# Interface replacements in an antibody Fv against archaeal SRP19

The target was the archaeal signal recognition particle 19 kDa protein (SRP19), an RNA-binding component of the particle that directs proteins to membranes. Its site combined a helical face with neighbouring loops and strands.

Target sequence: MAYDDDTAIVLWPEYFDSGLTRAQGRRLPTALCVKQPSLDMIAKGAILLDLEYRVIEDKSYPSDWPSKRGCVRVEKGKMKKSEILPKIGEILVKNQK

Starting Fv: VH: QITLKESGPTLVKPTQTLTLTCTVSGFSLTDYGVHWIRQPPGKALEWLGVIYASGEKDYNAAFMSRLTITKDNSKNQVVLTMNNMDPVDTATYYCARIIRRTYSLVYWGQGTLVTVSS VL: DIQMTQSPSSLSASVGDRVTITCKASQDISSFLAWYQQKPGKAPKLLIYDASSRYTGVPDRFSGSGYGTDFTFTISSLQPEDIATYFCQQRLKTPWTFGQGTKLEIK

The site included helical target residues D40, A43, K44, I47 and L48, loop residues D50, E52 and E57, and strand residues Y53, R54, V55, R73 and E75. Binder residues carry the prefix HC (heavy chain) or LC (light chain), and numbering is sequential along each chain. All structures and binding outcomes were computed, not measured. Each mutant was made from, and compared with, the best design so far, termed the parent.

## LC S30->A

The LC S30->A replacement was predicted to leave the Fv far less able to bind. In the parent, this CDR-L1 serine lay against target D40 and hydrogen-bonded to it. Alanine lacks the hydroxyl, which suggested that the polar contact mattered, although the mutant could not be placed reliably on the target.

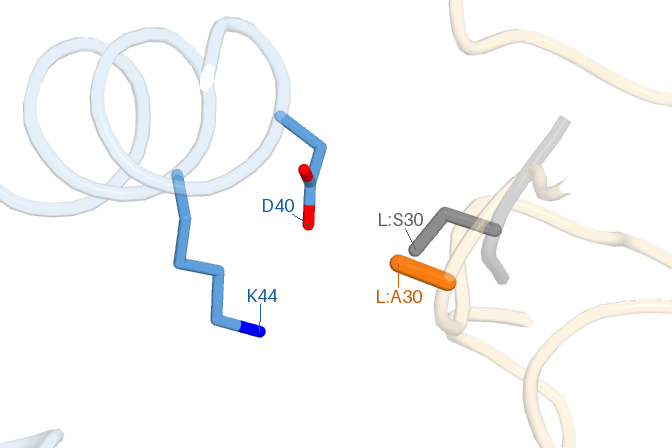
LC S30->A beside target D40 and K44, with the old side chain in gray, the new one in orange and target residues in blue. These views use one predicted model apiece and draw its polar contacts as dashes; the text counts only contacts that most of the models share.

## HC R100->K and LC K93->S

Set against the parent, the mutant combining HC R100->K and LC K93->S was modelled as a far weaker binder. HC R100 in CDR-H3 had formed a salt bridge with target D50 and touched E52. LC K93 in CDR-L3 had paired with target E57 and rested on V55, a charge pairing that serine cannot supply. No dependable pose emerged, and this mutant alone could not separate the two replacements.

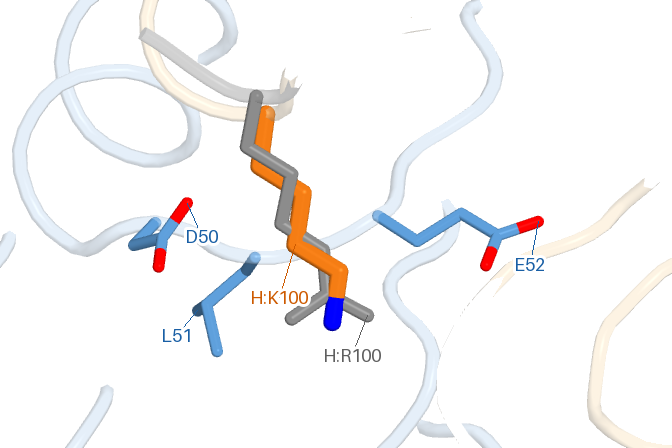
HC R100->K with target D50, L51 and E52.

## HC Y103->V

With HC Y103->V, the predicted hold on the target was far looser. This CDR-H3 tyrosine had lain against target I47, E52 and Y53 and hydrogen-bonded to the backbone of Y53. Valine, short and without a hydroxyl, probably could not span that surface, though the mutant's binding geometry remained uncertain.

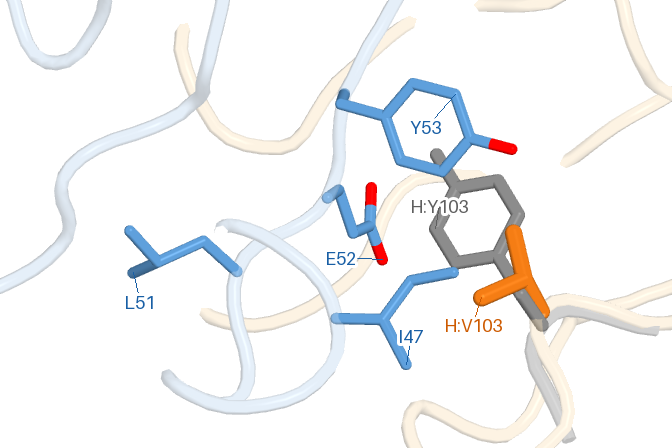
HC Y103->V laid onto the parent's pose, with target I47, L51, E52 and Y53.

## HC R100->K

In terms of predicted binding, HC R100->K alone was an improvement, and this mutant became the parent. Lysine stayed against target D50 and E52, but without arginine's salt bridge. Elsewhere, the HC K57 backbone gained a hydrogen bond to target R54, and LC F32 exchanged contact with target Y53 for I47.

The slimmer cation may have let the Fv settle better while still complementing the acidic loop. The result also implicated LC K93->S in the earlier double mutant's loss.

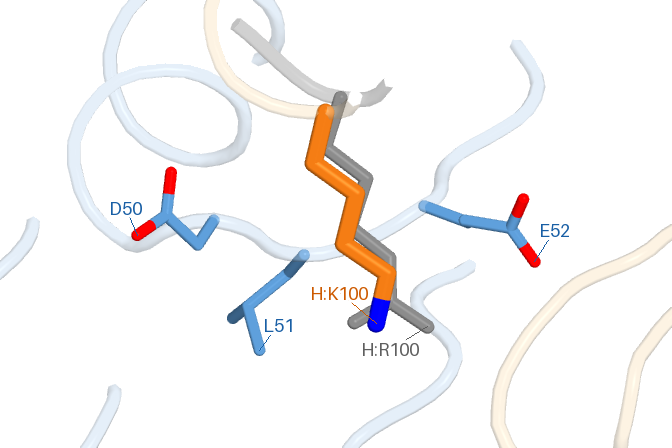
HC R100->K beside target D50, L51 and E52.

## HC A53->G

Modelling HC A53->G suggested far better binding, and the replacement was carried forward. The CDR-H2 alanine had only grazed target E52 and E75, and glycine remained marginally in touch with E75, so the contacts did not explain the gain. Removing the methyl group may have relieved crowding or allowed a more favourable loop conformation.

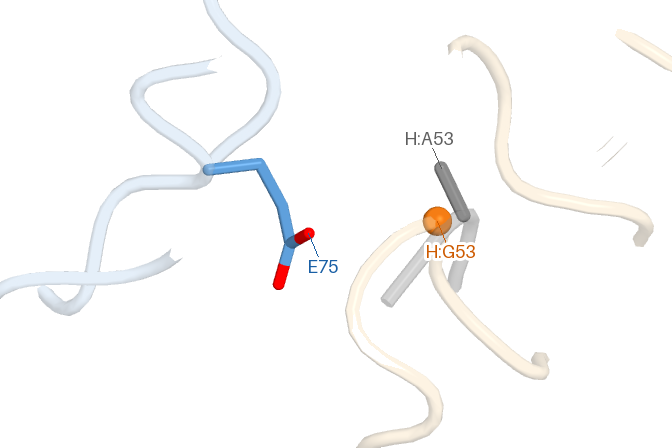
HC A53->G near target E75.

## LC S31->N

The LC S31->N replacement greatly reduced predicted affinity. This CDR-L1 serine had hydrogen-bonded to target K44 in the starting Fv but only brushed it in the parent. Asparagine made no persistent target contact, and the Fv shifted its pose. The larger amide may have been hard to accommodate in the original arrangement.

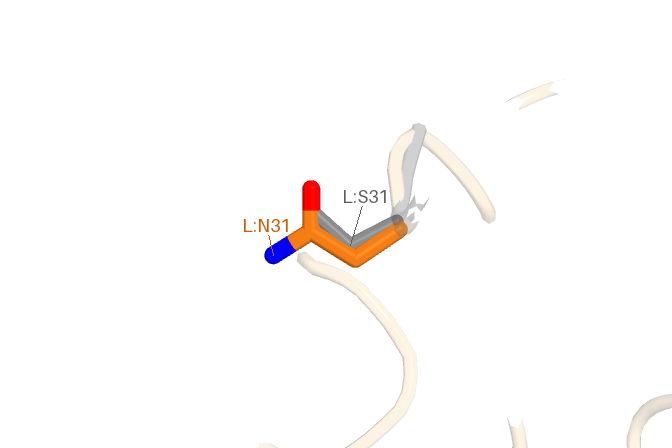
LC S31->N with the parent laid onto the new pose and no target residue close enough to draw.

## HC Y103->V in the later parent

Made in the parent carrying HC K100 and HC G53, HC Y103->V was again expected to leave the Fv far less able to bind. The tyrosine had kept its contacts with target I47, E52 and Y53, including the hydrogen bond, whereas the valine mutant had no reliable placement. The gains elsewhere apparently could not compensate for losing this side chain.

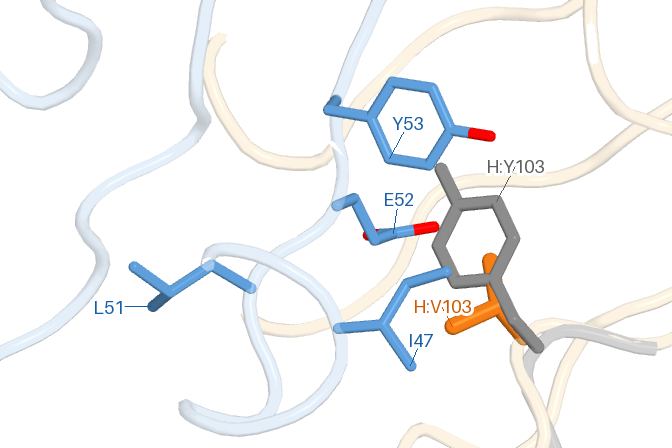
HC Y103->V superimposed on the later parent's pose, with target I47, L51, E52 and Y53.

## HC G33->S and HC T102->I

The mutant combining HC G33->S and HC T102->I was computed to be a stronger binder than the parent, and both replacements were retained. In CDR-H1, HC S33 preserved the backbone hydrogen bond to target E52 and added one from its hydroxyl. Neither threonine nor isoleucine at HC position 102 engaged the target steadily, but neighbouring HC R101 gained contact with target L48. The bond between HC K57 and target R54 disappeared.

Better hydrogen bonding and an adjusted CDR-H3 were both plausible causes, as neither replacement was tested alone.

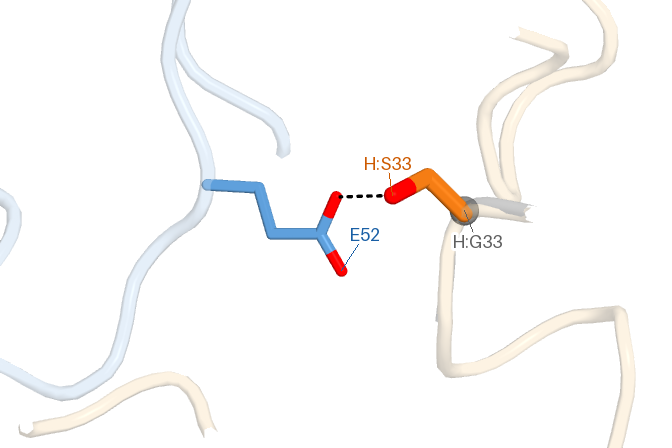
HC G33->S beside target E52.

## HC E56->Y

Judged against the parent, the modelled hold of the HC E56->Y mutant was neither firmer nor looser, and the parent was kept. The CDR-H2 glutamate had formed salt bridges with target R54 and R73 while lying near the like charge of E75. Tyrosine rested against both arginines and hydrogen-bonded to target R54, while the LC L92 backbone gained a bond to target Y53. These contacts and reduced repulsion may have offset the lost ion pairs.

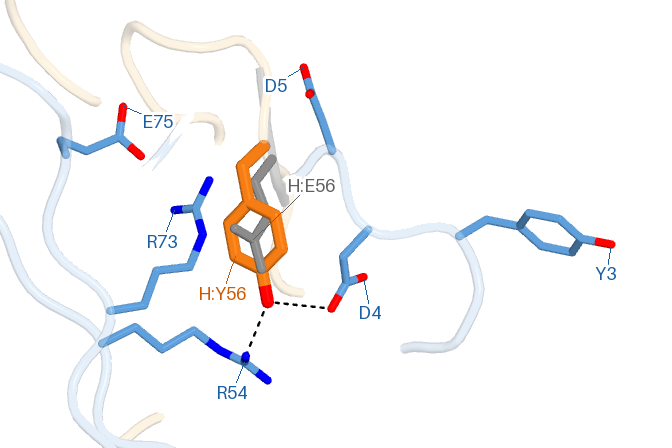
HC E56->Y with target Y3, R54, R73 and E75 among the surrounding residues.

## LC D50->Q

For predicted binding, LC D50->Q was neither a gain nor a loss, and it was not retained. Aspartate and glutamine at this CDR-L2 position both made only glancing contact with target K44, so the charge probably contributed little. The backbone bond from LC L92 to target Y53 appeared again, without net benefit.

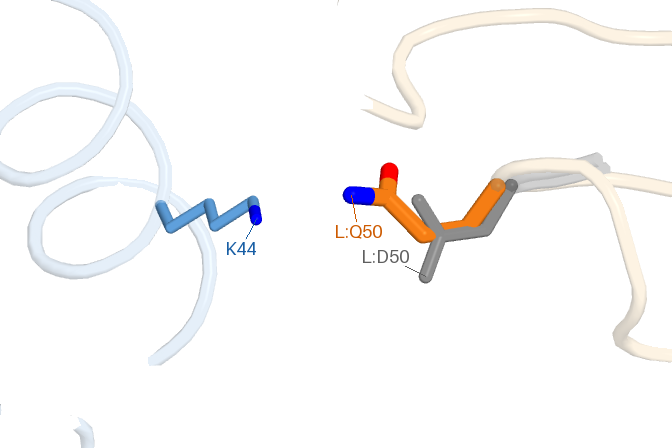
LC D50->Q near target K44.

## HC K100->N

Computation on HC K100->N suggested far poorer binding. Asparagine still touched target D50 and hydrogen-bonded to its backbone, but lost lysine's contact with target E52. New contacts from LC F32 to target I47 and LC L92 to target Y53 did not compensate. This acidic loop appeared to prefer a long, positively charged side chain, with lysine fitting better than arginine.

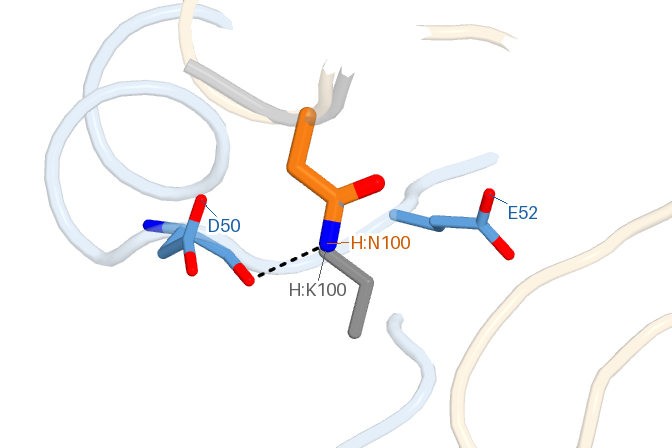
HC K100->N with target D50 and E52.

## HC Y52->S

The HC Y52->S replacement sharply lowered computed affinity. The CDR-H2 tyrosine had rested on target E75; serine maintained contact and even added a hydrogen bond. A small polar group was apparently no substitute for the ring, which may have filled space at the interface or supported the loop.

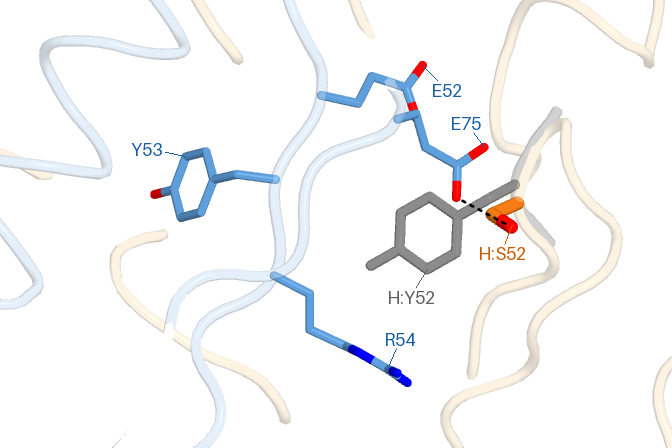
HC Y52->S with target E52, Y53, R54 and E75.

## HC S54->Y

HC S54->Y was predicted to leave the Fv less able to bind. This CDR-H2 serine had hydrogen-bonded to target E75 through both backbone and side chain. Tyrosine kept the backbone bond, lay against target A8 and E75 and bonded to R73, but gave up the side-chain bond to E75.

HC Y52 also lost contact with target E75, and HC E56 no longer sat near that like charge. The bulky ring may have disturbed the loop's fit enough to outweigh its new contacts.

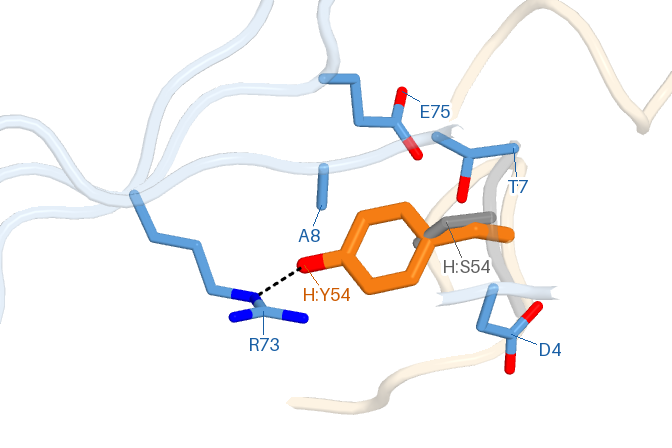
HC S54->Y with target D4, T7, A8, R73 and E75.

## HC I98->T

Relative to the parent, the HC I98->T mutant was a weaker predicted binder. The CDR-H3 isoleucine had pressed against target E52, which threonine scarcely reached, although LC F32 gained contact with target I47. The longer nonpolar side chain probably covered the glutamate more effectively.

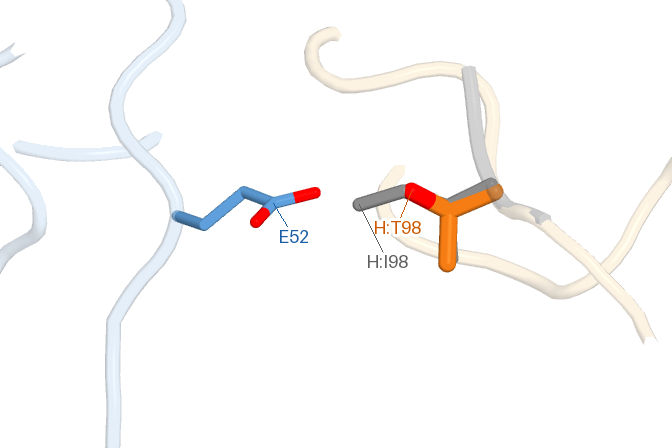
HC I98->T beside target E52.

## HC R101->E

With HC R101->E, the computed hold on the target was far looser. The CDR-H3 arginine had lain against target L48 and made a backbone hydrogen bond with target D50. Glutamate shortened the side chain and reversed its charge beside an acidic loop. Repulsion was a plausible cause, but the mutant's pose was too uncertain to show it.

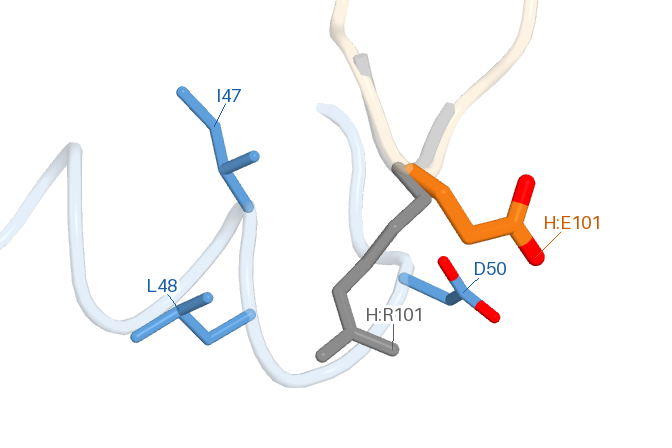
HC R101->E laid onto the parent's pose, with target I47, L48 and D50.

## HC Y52->L and HC S54->R

Together, HC Y52->L and HC S54->R were a large step backward in predicted binding. Both new side chains touched target E75, and LC F32 gained contact with target I47. HC R54 kept the backbone bond to target E75 but lacked serine's side-chain bond. Loss of either the ring or the serine hydroxyl fitted the earlier single mutants, but their contributions here could not be separated.

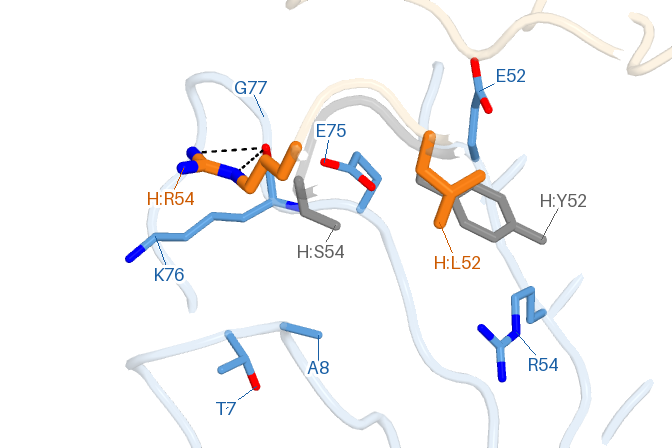
HC Y52->L and HC S54->R with nearby target residues including A8, E52, R54 and E75.

## HC E56->Q

Modelling HC E56->Q suggested essentially unchanged binding, and the parent was kept. Glutamine exchanged the salt bridges with target R54 and R73 for a hydrogen bond to R73, and removed the negative charge near target E75. As with tyrosine, lost attraction and relieved repulsion may have roughly cancelled.

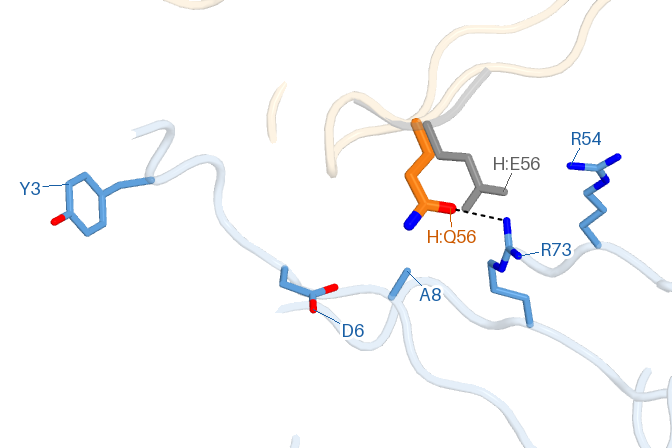
HC E56->Q with target Y3, D6, A8, R54 and R73.

## The final design

The best design carried HC G33->S, HC A53->G, HC R100->K and HC T102->I, with the LC unchanged. It was predicted to bind far better than the starting Fv, and its interface was modelled with confidence.

Final Fv: VH: QITLKESGPTLVKPTQTLTLTCTVSGFSLTDYSVHWIRQPPGKALEWLGVIYGSGEKDYNAAFMSRLTITKDNSKNQVVLTMNNMDPVDTATYYCARIIKRIYSLVYWGQGTLVTVSS VL: DIQMTQSPSSLSASVGDRVTITCKASQDISSFLAWYQQKPGKAPKLLIYDASSRYTGVPDRFSGSGYGTDFTFTISSLQPEDIATYFCQQRLKTPWTFGQGTKLEIK

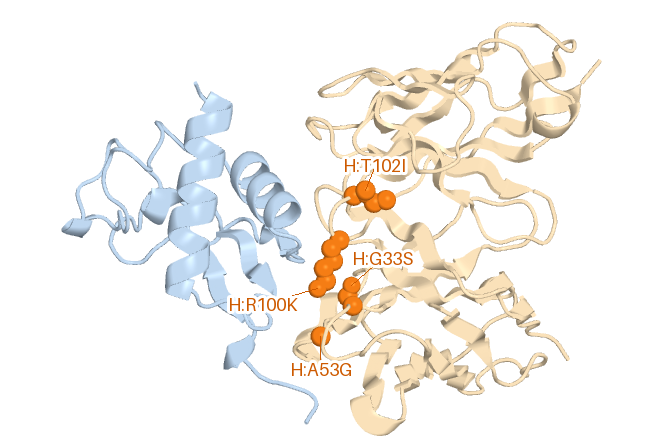
The final complex, with the target in pale blue, the binder in pale orange and side chains differing from the start as orange spheres.

## What the predictions favoured

Around target D50 and E52, the predictions favoured long cations at HC K100 and HC R101, nonpolar bulk at HC I98, and the aromatic HC Y103 reaching target I47 and Y53. HC S33 and HC I102 were favoured as a pair. Around target E75, the preferred arrangement was a ring at HC Y52, no side chain at HC G53 and a small hydrogen-bond donor at HC S54. On the LC, serines at positions 30 and 31 suited the helix near target D40 and K44, and LC K93 appeared to be needed opposite target E57. LC F32 on the helix and HC D58 against target R54 also formed part of the interface but were never varied.

HC position 56 and LC position 50 tolerated the neutral residues tried. The predictions disfavoured an acid at HC position 101, shrinking either tested tyrosine, removing the LC S30 hydroxyl, and enlarging HC S54 or LC S31. An added hydrogen bond did not by itself ensure better predicted binding, particularly when it cost side-chain bulk or reach.